Designing a minibinder against a bacterial pyrimidine/purine nucleoside phosphorylase

The target was a bacterial pyrimidine/purine nucleoside phosphorylase.

Target sequence: MAERIQGVDVAMLGNIYLDGKVQSRSVFFADGSRKTLGVMLPGEYFFDVGDREVMEITAGAFEVQLPGETAWKPFPAGTSFELPPNTKYGIRCAEISQYLCSYYK

Starting binder sequence: GREMTRAEIEEFVSEHKDELADGQERVLRESLGLSAAEEQRRLRAWARDFARKNAPFVEGVDSPEFMNYFIQLIAALNR

Predicted starting complex, target first:
Amino acid sequence: MAERIQGVDVAMLGNIYLDGKVQSRSVFFADGSRKTLGVMLPGEYFFDVGDREVMEITAGAFEVQLPGETAWKPFPAGTSFELPPNTKYGIRCAEISQYLCSYYK
Amino acid sequence: GREMTRAEIEEFVSEHKDELADGQERVLRESLGLSAAEEQRRLRAWARDFARKNAPFVEGVDSPEFMNYFIQLIAALNR
């Protein structure tokens, strides 16, 4: 888990959705790759996945219903999971929790 | 005319999700170096133009309620 991100362009406009329950910030690396730093308030959420993603949990803890699974699996801070492209997943947290999401074409 | 319901906006976004996700990312990248206010204006202008060209009916696409929810759904595509 990186302690800091350096040498990036940060979008000045934040990404806000689910009526304010999730917020993220887009960061762009020199190689053209993109990540988002996000915060989720307590709740249970379901998302469509476009491009393949790697989710790294940076603070708090989530439970995740991975694509095609019915069980919720724990992912505390310091853990990560991958999301295949064009899938759906569930994610929930009981406390404010944070992540770093990396997108791959 | 009438405004689109949240459910109708959700279906519209789902039907166009790849194009909307790509468009949002492009607007963000093209807006690097600009203020958040200018980025917001560009994102909203792009989203409004998209909705006017592709929605099943165009009444209410200018309302704050439509635009605020539509923008949220687009943002969720690229978390």

All structures and binding effects described here were predicted by computer rather than measured.

The first trial, R29G+L43I+A76M+N78S, gave a large predicted loss against the starting binder, the initial baseline. The variant could not be placed reliably on the target. In the baseline, binder Arg29 lay against target Phe28, Ala76 against target Tyr17, and Asn78 hydrogen-bonded to target Arg34, while Leu43 only grazed the target. Glycine removes a side chain and tends to weaken a helix, and methionine needs more room than alanine, so several causes were plausible.

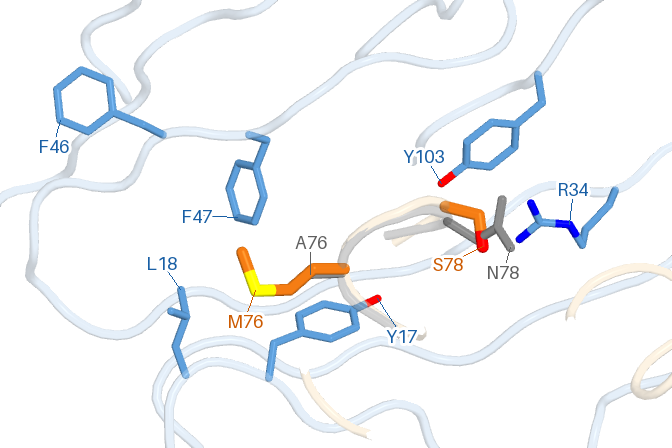
A76M+N78S near target Tyr17, Arg34 and Phe47, with old side chains gray, new ones orange and target residues blue. Each close-up shows one of several predicted models, with close polar atoms joined by dashes; the text goes by what most predictions agree on, which may be fewer bonds.

The second trial, D22E+R29M+L43F+R79L, scored far below the baseline, and its position on the target was uncertain. Arg79, the binder's last residue, had packed among target Tyr17, Phe47 and Tyr89, formed a salt bridge with Glu53 and hydrogen-bonded to Tyr89. Leucine can pack against aromatic rings but offers neither polar interaction, which may have contributed.

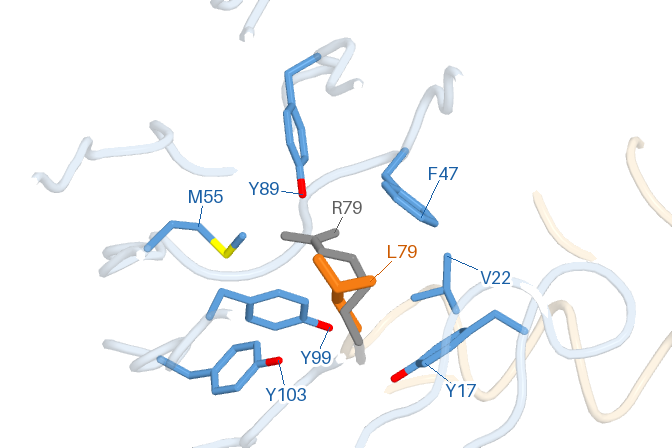
R79L among target Tyr17, Phe47 and Tyr89.

In the third trial, K17L+D22F was expected to hurt binding. Both replacements put hydrophobic groups on the binder's first helix. Leu17 touched target Asp48, where lysine had made no lasting contact, but Phe22 gave up the aspartate's salt bridge to target Lys105 and found no new partner. Binder Glu25 also came near the like-charged target Asp51. Leucine against a carboxylate was probably poor compensation.

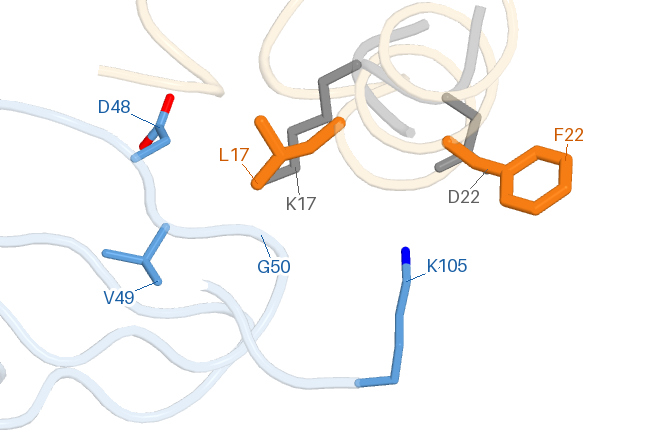
K17L+D22F beside target Asp48, Gly50 and Lys105.

The fourth trial, R6F+A36V+A76L+R79P, brought a large predicted loss and no dependable model of the complex. It removed the charges that had paired binder Arg6 with target Asp19 and binder Arg79 with target Glu53. It also enlarged two alanines that rested on target Met12 and Tyr17. Lost charge pairing or crowding could each have been responsible.

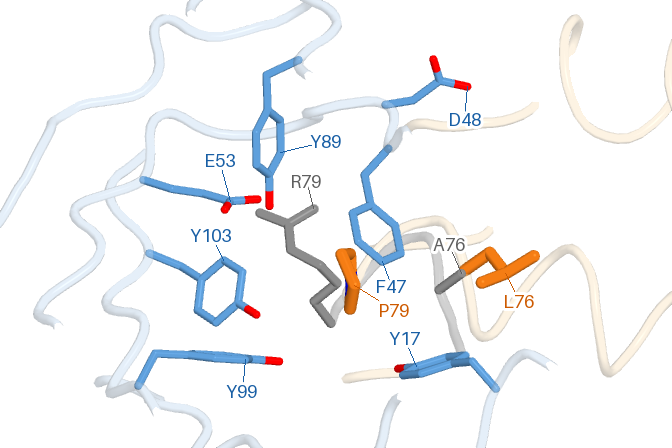
R79P+A76L near target Tyr17, Phe47 and Glu53.

Q24L+E25P+L32F+R79F, the fifth trial, scored far below the baseline, with no clear binding arrangement. Binder Gln24 had been marginal to the interface, but Glu25 had formed a salt bridge with target Arg34, and Leu32 had packed against target Asp9 and Phe28. Proline removes that charge and tends to break a helix. Phenylalanine at binder position 79 offered a ring to aromatic neighbours, but nothing to target Glu53.

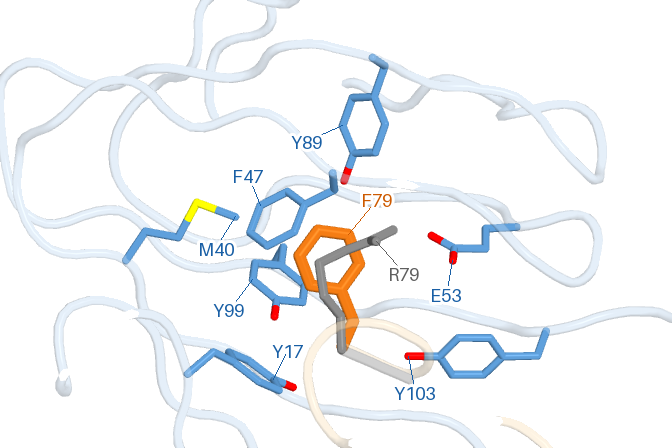
R79F among target Tyr17, Phe47, Glu53 and Tyr89.

The sixth trial, A75S+N78E, was expected to hurt considerably. Its binding geometry remained unresolved. Binder Ala75 had sat against target Asn15 and Tyr17, where serine would add a hydroxyl needing a partner. Glutamate might seem a good match for target Arg34, but it is longer than Asn78 and may not have fitted the same space.

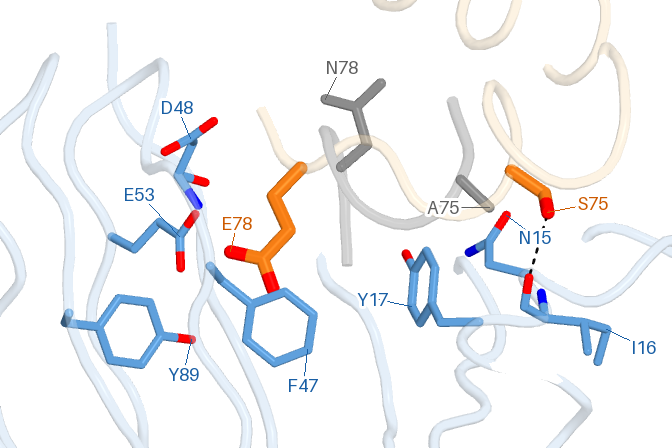
N78E+A75S with target Asn15, Tyr17 and Phe47.

For the seventh trial, E39R+Q72N+N78L+R79H, the result was a large predicted loss. No trustworthy placement emerged. Binder Glu39 had hydrogen-bonded to the backbone of target Leu13, Gln72 to the backbone of target Leu18 and Asp19, and Asn78 to target Arg34. Reversing the first side chain's charge, shortening the second and making the third nonpolar put all these bonds at risk. The effect of His79 could not be separated from theirs.

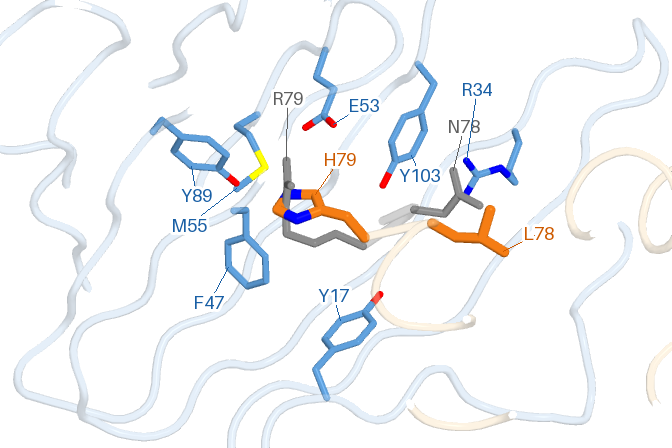
R79H+N78L near target Tyr17, Arg34, Glu53 and Tyr89.

The eighth trial, L32Y+L34V, scored far below the baseline and left the binder without a well-defined position. Both residues lay in the loop after the binder's first helix, Leu32 against target Asp9 and Phe28, and Leu34 just brushing target Met12. Tyrosine may have been too bulky, or valine may have changed the loop's shape.

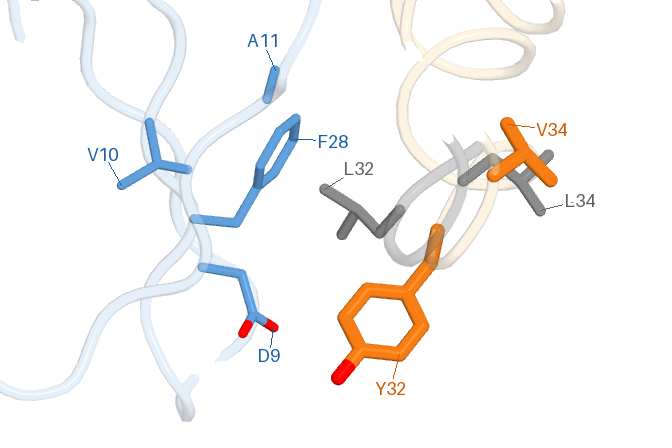
L32Y+L34V beside target Asp9, Val10, Ala11 and Phe28.

A large predicted loss followed K17A+A36T in the ninth trial. The complex could not be modelled with confidence. Binder Lys17 had no persistent target contact, whereas Ala36, in the second helix, rested on target Met12. Threonine, like the valine tried earlier, branches close to the backbone and suits helices less well than alanine, which made position 36 the likelier cause.

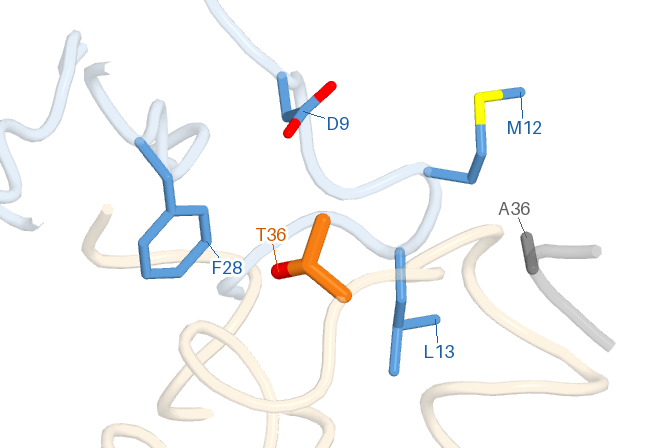
A36T near target Met12 and Leu13, with the variant laid onto the baseline's pose.

The tenth trial, D18H+L28Q, gave a predicted gain. Binder Asp18 had made no regular contact, but His18 packed against target Gly50 and hydrogen-bonded to Asn86. Binder Gln28 kept leucine's contact with target Phe28 and added hydrogen bonds to Asn15 and Ser26. Glutamine seemed to suit this mixed surface, its carbon chain serving for packing and its amide for the polar neighbours. Elsewhere, binder Ala36 gained contact with target Leu13, and Asn78 lost a backbone hydrogen bond to target Arg34. Either replacement could have supplied the benefit, and both entered the new baseline.

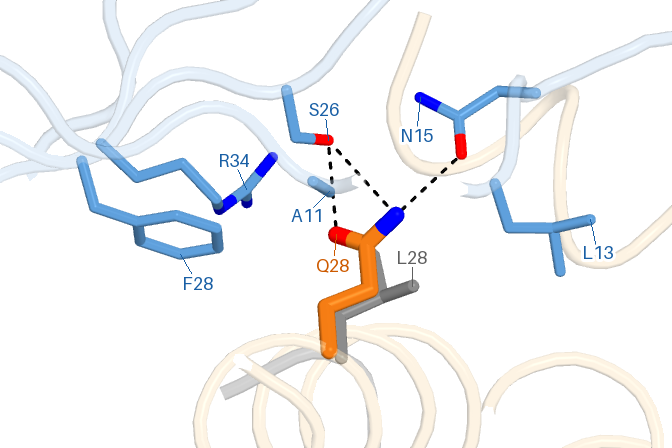
L28Q among target Asn15, Ser26 and Phe28.

In the eleventh trial, L32Y+E39F+Q72N+A76G scored far below this baseline, without a credible docked structure. Tyr32 and Asn72 had each appeared in earlier losses. Phe39 could not reproduce glutamate's hydrogen bond to the backbone of target Leu13, and Gly76 removed the methyl group that lay on target Tyr17 and Phe47, probably loosening the binder's third helix as well.

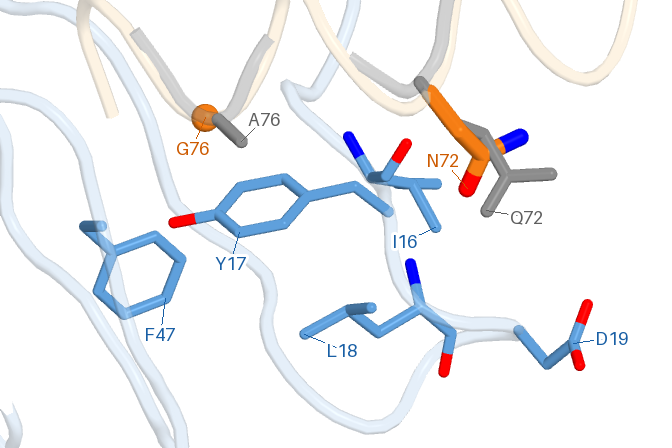
Q72N+A76G near target Tyr17, Leu18, Asp19 and Phe47, with the variant laid onto the baseline's pose.

The twelfth trial, Q24H+F50W+L73A+R79H, was expected to help binding. Binder position 24 still only skimmed target Asn15, and positions 50 and 73 made no sustained target contact before or after. His79 kept arginine's packing against target Tyr17, Phe47 and Tyr89 and its hydrogen bond to Tyr89. It lost a bond to the backbone of target Asp48, and met Glu53 through packing and a hydrogen bond in place of the salt bridge. A ring that also forms hydrogen bonds plausibly suited this aromatic but partly polar pocket.

Binder Ser14 and Lys17 also gained contacts with target Asp48, and Arg6 paired with target Asp19. Histidine could not take sole credit, although its presence here suggested that the other replacements explained the seventh trial. The whole set was carried into the baseline.

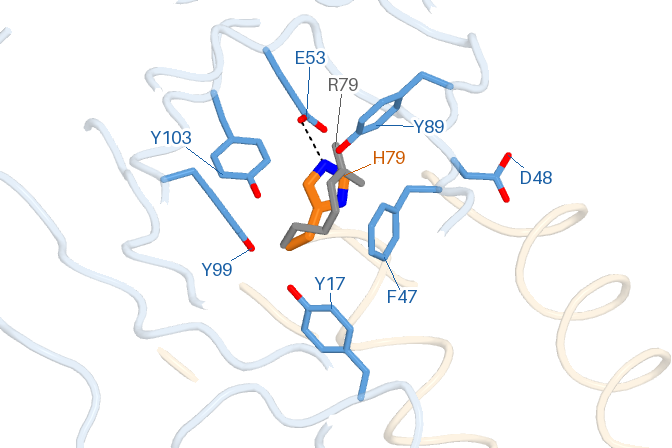
R79H among target Tyr17, Phe47, Glu53 and Tyr89.

S14R+Q72N produced a predicted loss in the thirteenth trial. Binder Arg14 turned serine's hydrogen bond with target Asp48 into a salt bridge, but it approached the positive target Lys88, and binder Lys17 lost its own salt bridge to Asp48. Binder Asn72 still touched target Tyr17 but no longer bonded to the backbone of Leu18 and Asp19. Being one carbon shorter than glutamine, it apparently could not reach.

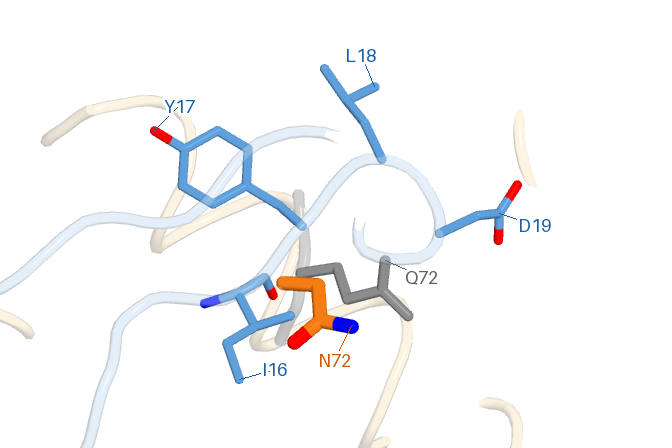
Q72N beside target Tyr17, Leu18 and Asp19.

The fourteenth trial, Q28V+R29N, scored far below the baseline. Both new side chains still packed against target Phe28. However, Val28 lost the hydrogen bonds to target Asn15 and Ser26, and Asn29 lost the one to the backbone of target Gly32. Moving a positive charge away from target Arg34 did not make up for this, suggesting that the longer, hydrogen-bonding side chains mattered more.

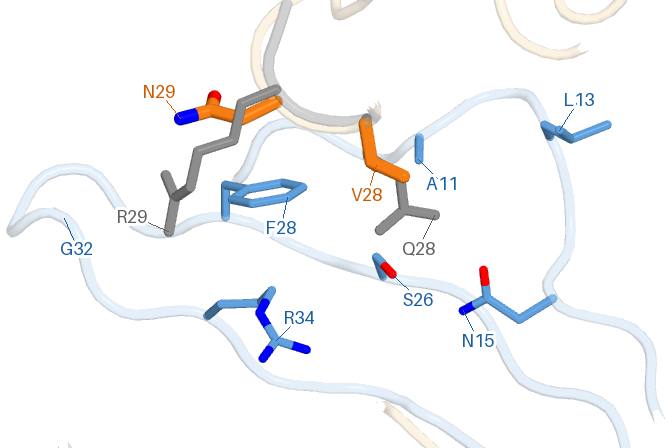
Q28V+R29N near target Asn15, Ser26, Phe28 and Gly32.

In the fifteenth trial, S35D+A76L was expected to hurt substantially. Binder position 35 remained at the fringe of target Met12, and Leu76 touched target Tyr17 and Phe47 as alanine had. Yet binder Ala75 lost its packing with target Asn15, and His79 its packing with target Glu53. The larger leucine may have wedged the end of the helix away, consistent with the earlier losses involving leucine or methionine there.

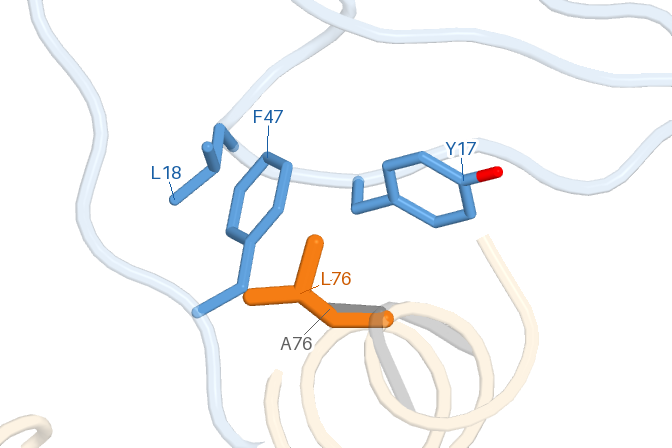
A76L against target Tyr17, Leu18 and Phe47.

The sixteenth trial, Q28E+E39Q, scored about level with the baseline, which was retained. Binder Glu28 preserved glutamine's contacts with target Asn15, Ser26 and Phe28, and Gln39 preserved glutamate's packing and hydrogen bond at target Leu13. Binder His24 added a hydrogen bond to target Asn15, with no net benefit. Length and hydrogen bonding appeared to matter more than charge at these sites, though opposing effects could have cancelled.

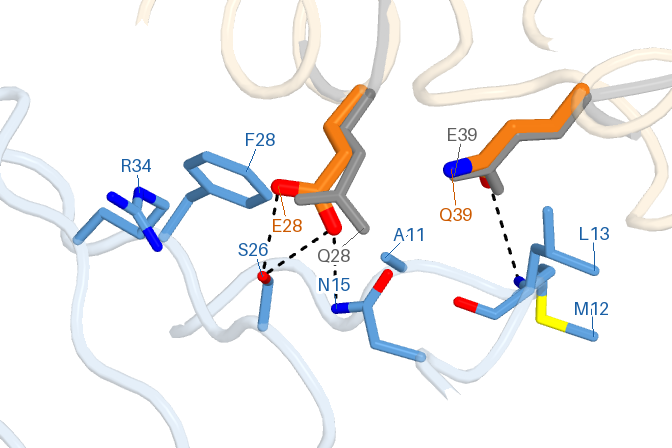
Q28E+E39Q with target Leu13, Asn15, Ser26 and Phe28.

The seventeenth trial, K17R+H18E+E39Y+H79Q, gave a predicted loss. Binder Arg17 still touched target Asp48 but lacked lysine's salt bridge to it and hydrogen bond to the backbone of target Val49. Glu18 lost histidine's contacts with target Gly50 and Asn86, and Tyr39 packed on target Leu13 without bonding to its backbone. Gln79 kept the hydrogen bonds to target Glu53 and Tyr89 but no longer packed against them. The cost may therefore have been spread over several sites.

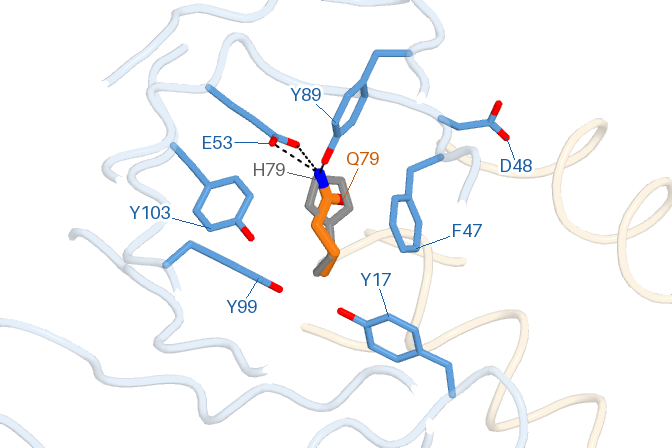
H79Q among target Tyr17, Phe47, Glu53 and Tyr89.

The best design was the baseline from the twelfth trial, carrying D18H+Q24H+L28Q+F50W+L73A+R79H. It scored far above the starting binder, and its interface was modelled with confidence.

Final binder sequence: GREMTRAEIEEFVSEHKHELADGHERVQRESLGLSAAEEQRRLRAWARDWARKNAPFVEGVDSPEFMNYFIQAIAALNH

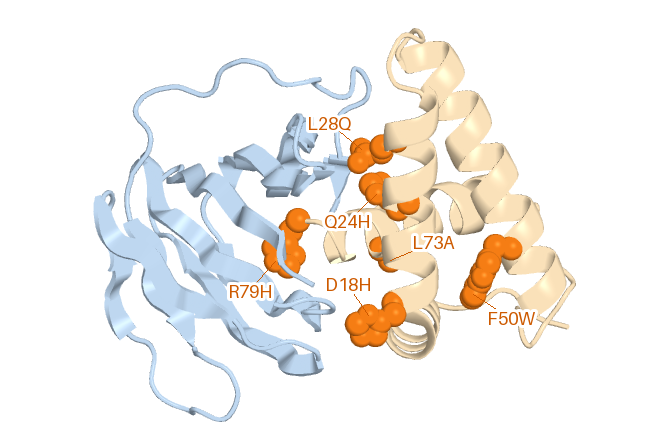
The final complex, with the target pale blue, the binder pale orange and side chains that differ from the start as orange spheres.

The predictions favored a binder whose last residue sat among target Tyr17, Phe47 and Tyr89, with its backbone hydrogen-bonded to target Ser24, Thr36, Tyr99 and Tyr103. That position, 79, appeared to need a side chain able both to pack and to bond to target Glu53, as histidine or arginine did. Nearby, the favored binder residues were small alanines at 75 and 76, asparagine at 78 for target Arg34, and glutamine at 72, long enough to reach the backbone of target Leu18 and Asp19.

Around target Phe28, the predictions favored glutamine or glutamate at binder position 28, arginine at 29 and leucine at 32. Beside target Met12 and Leu13, they favored alanine at 36 and glutamate or glutamine at 39. The best model also held binder Ser14 and Lys17 against target Asp48 and His18 against target Asn86, with salt bridges from binder Arg6, Asp22 and Glu25 to target Asp19, Lys105 and Arg34, respectively.

The predictions disfavored nonpolar residues at binder position 79, larger residues or glycine at 76, branching at 36, aromatic rings at 32 and 39, and shorter side chains at 28, 29 and 72. Because every trial combined replacements, these preferences were inferences from recurring patterns rather than isolated effects.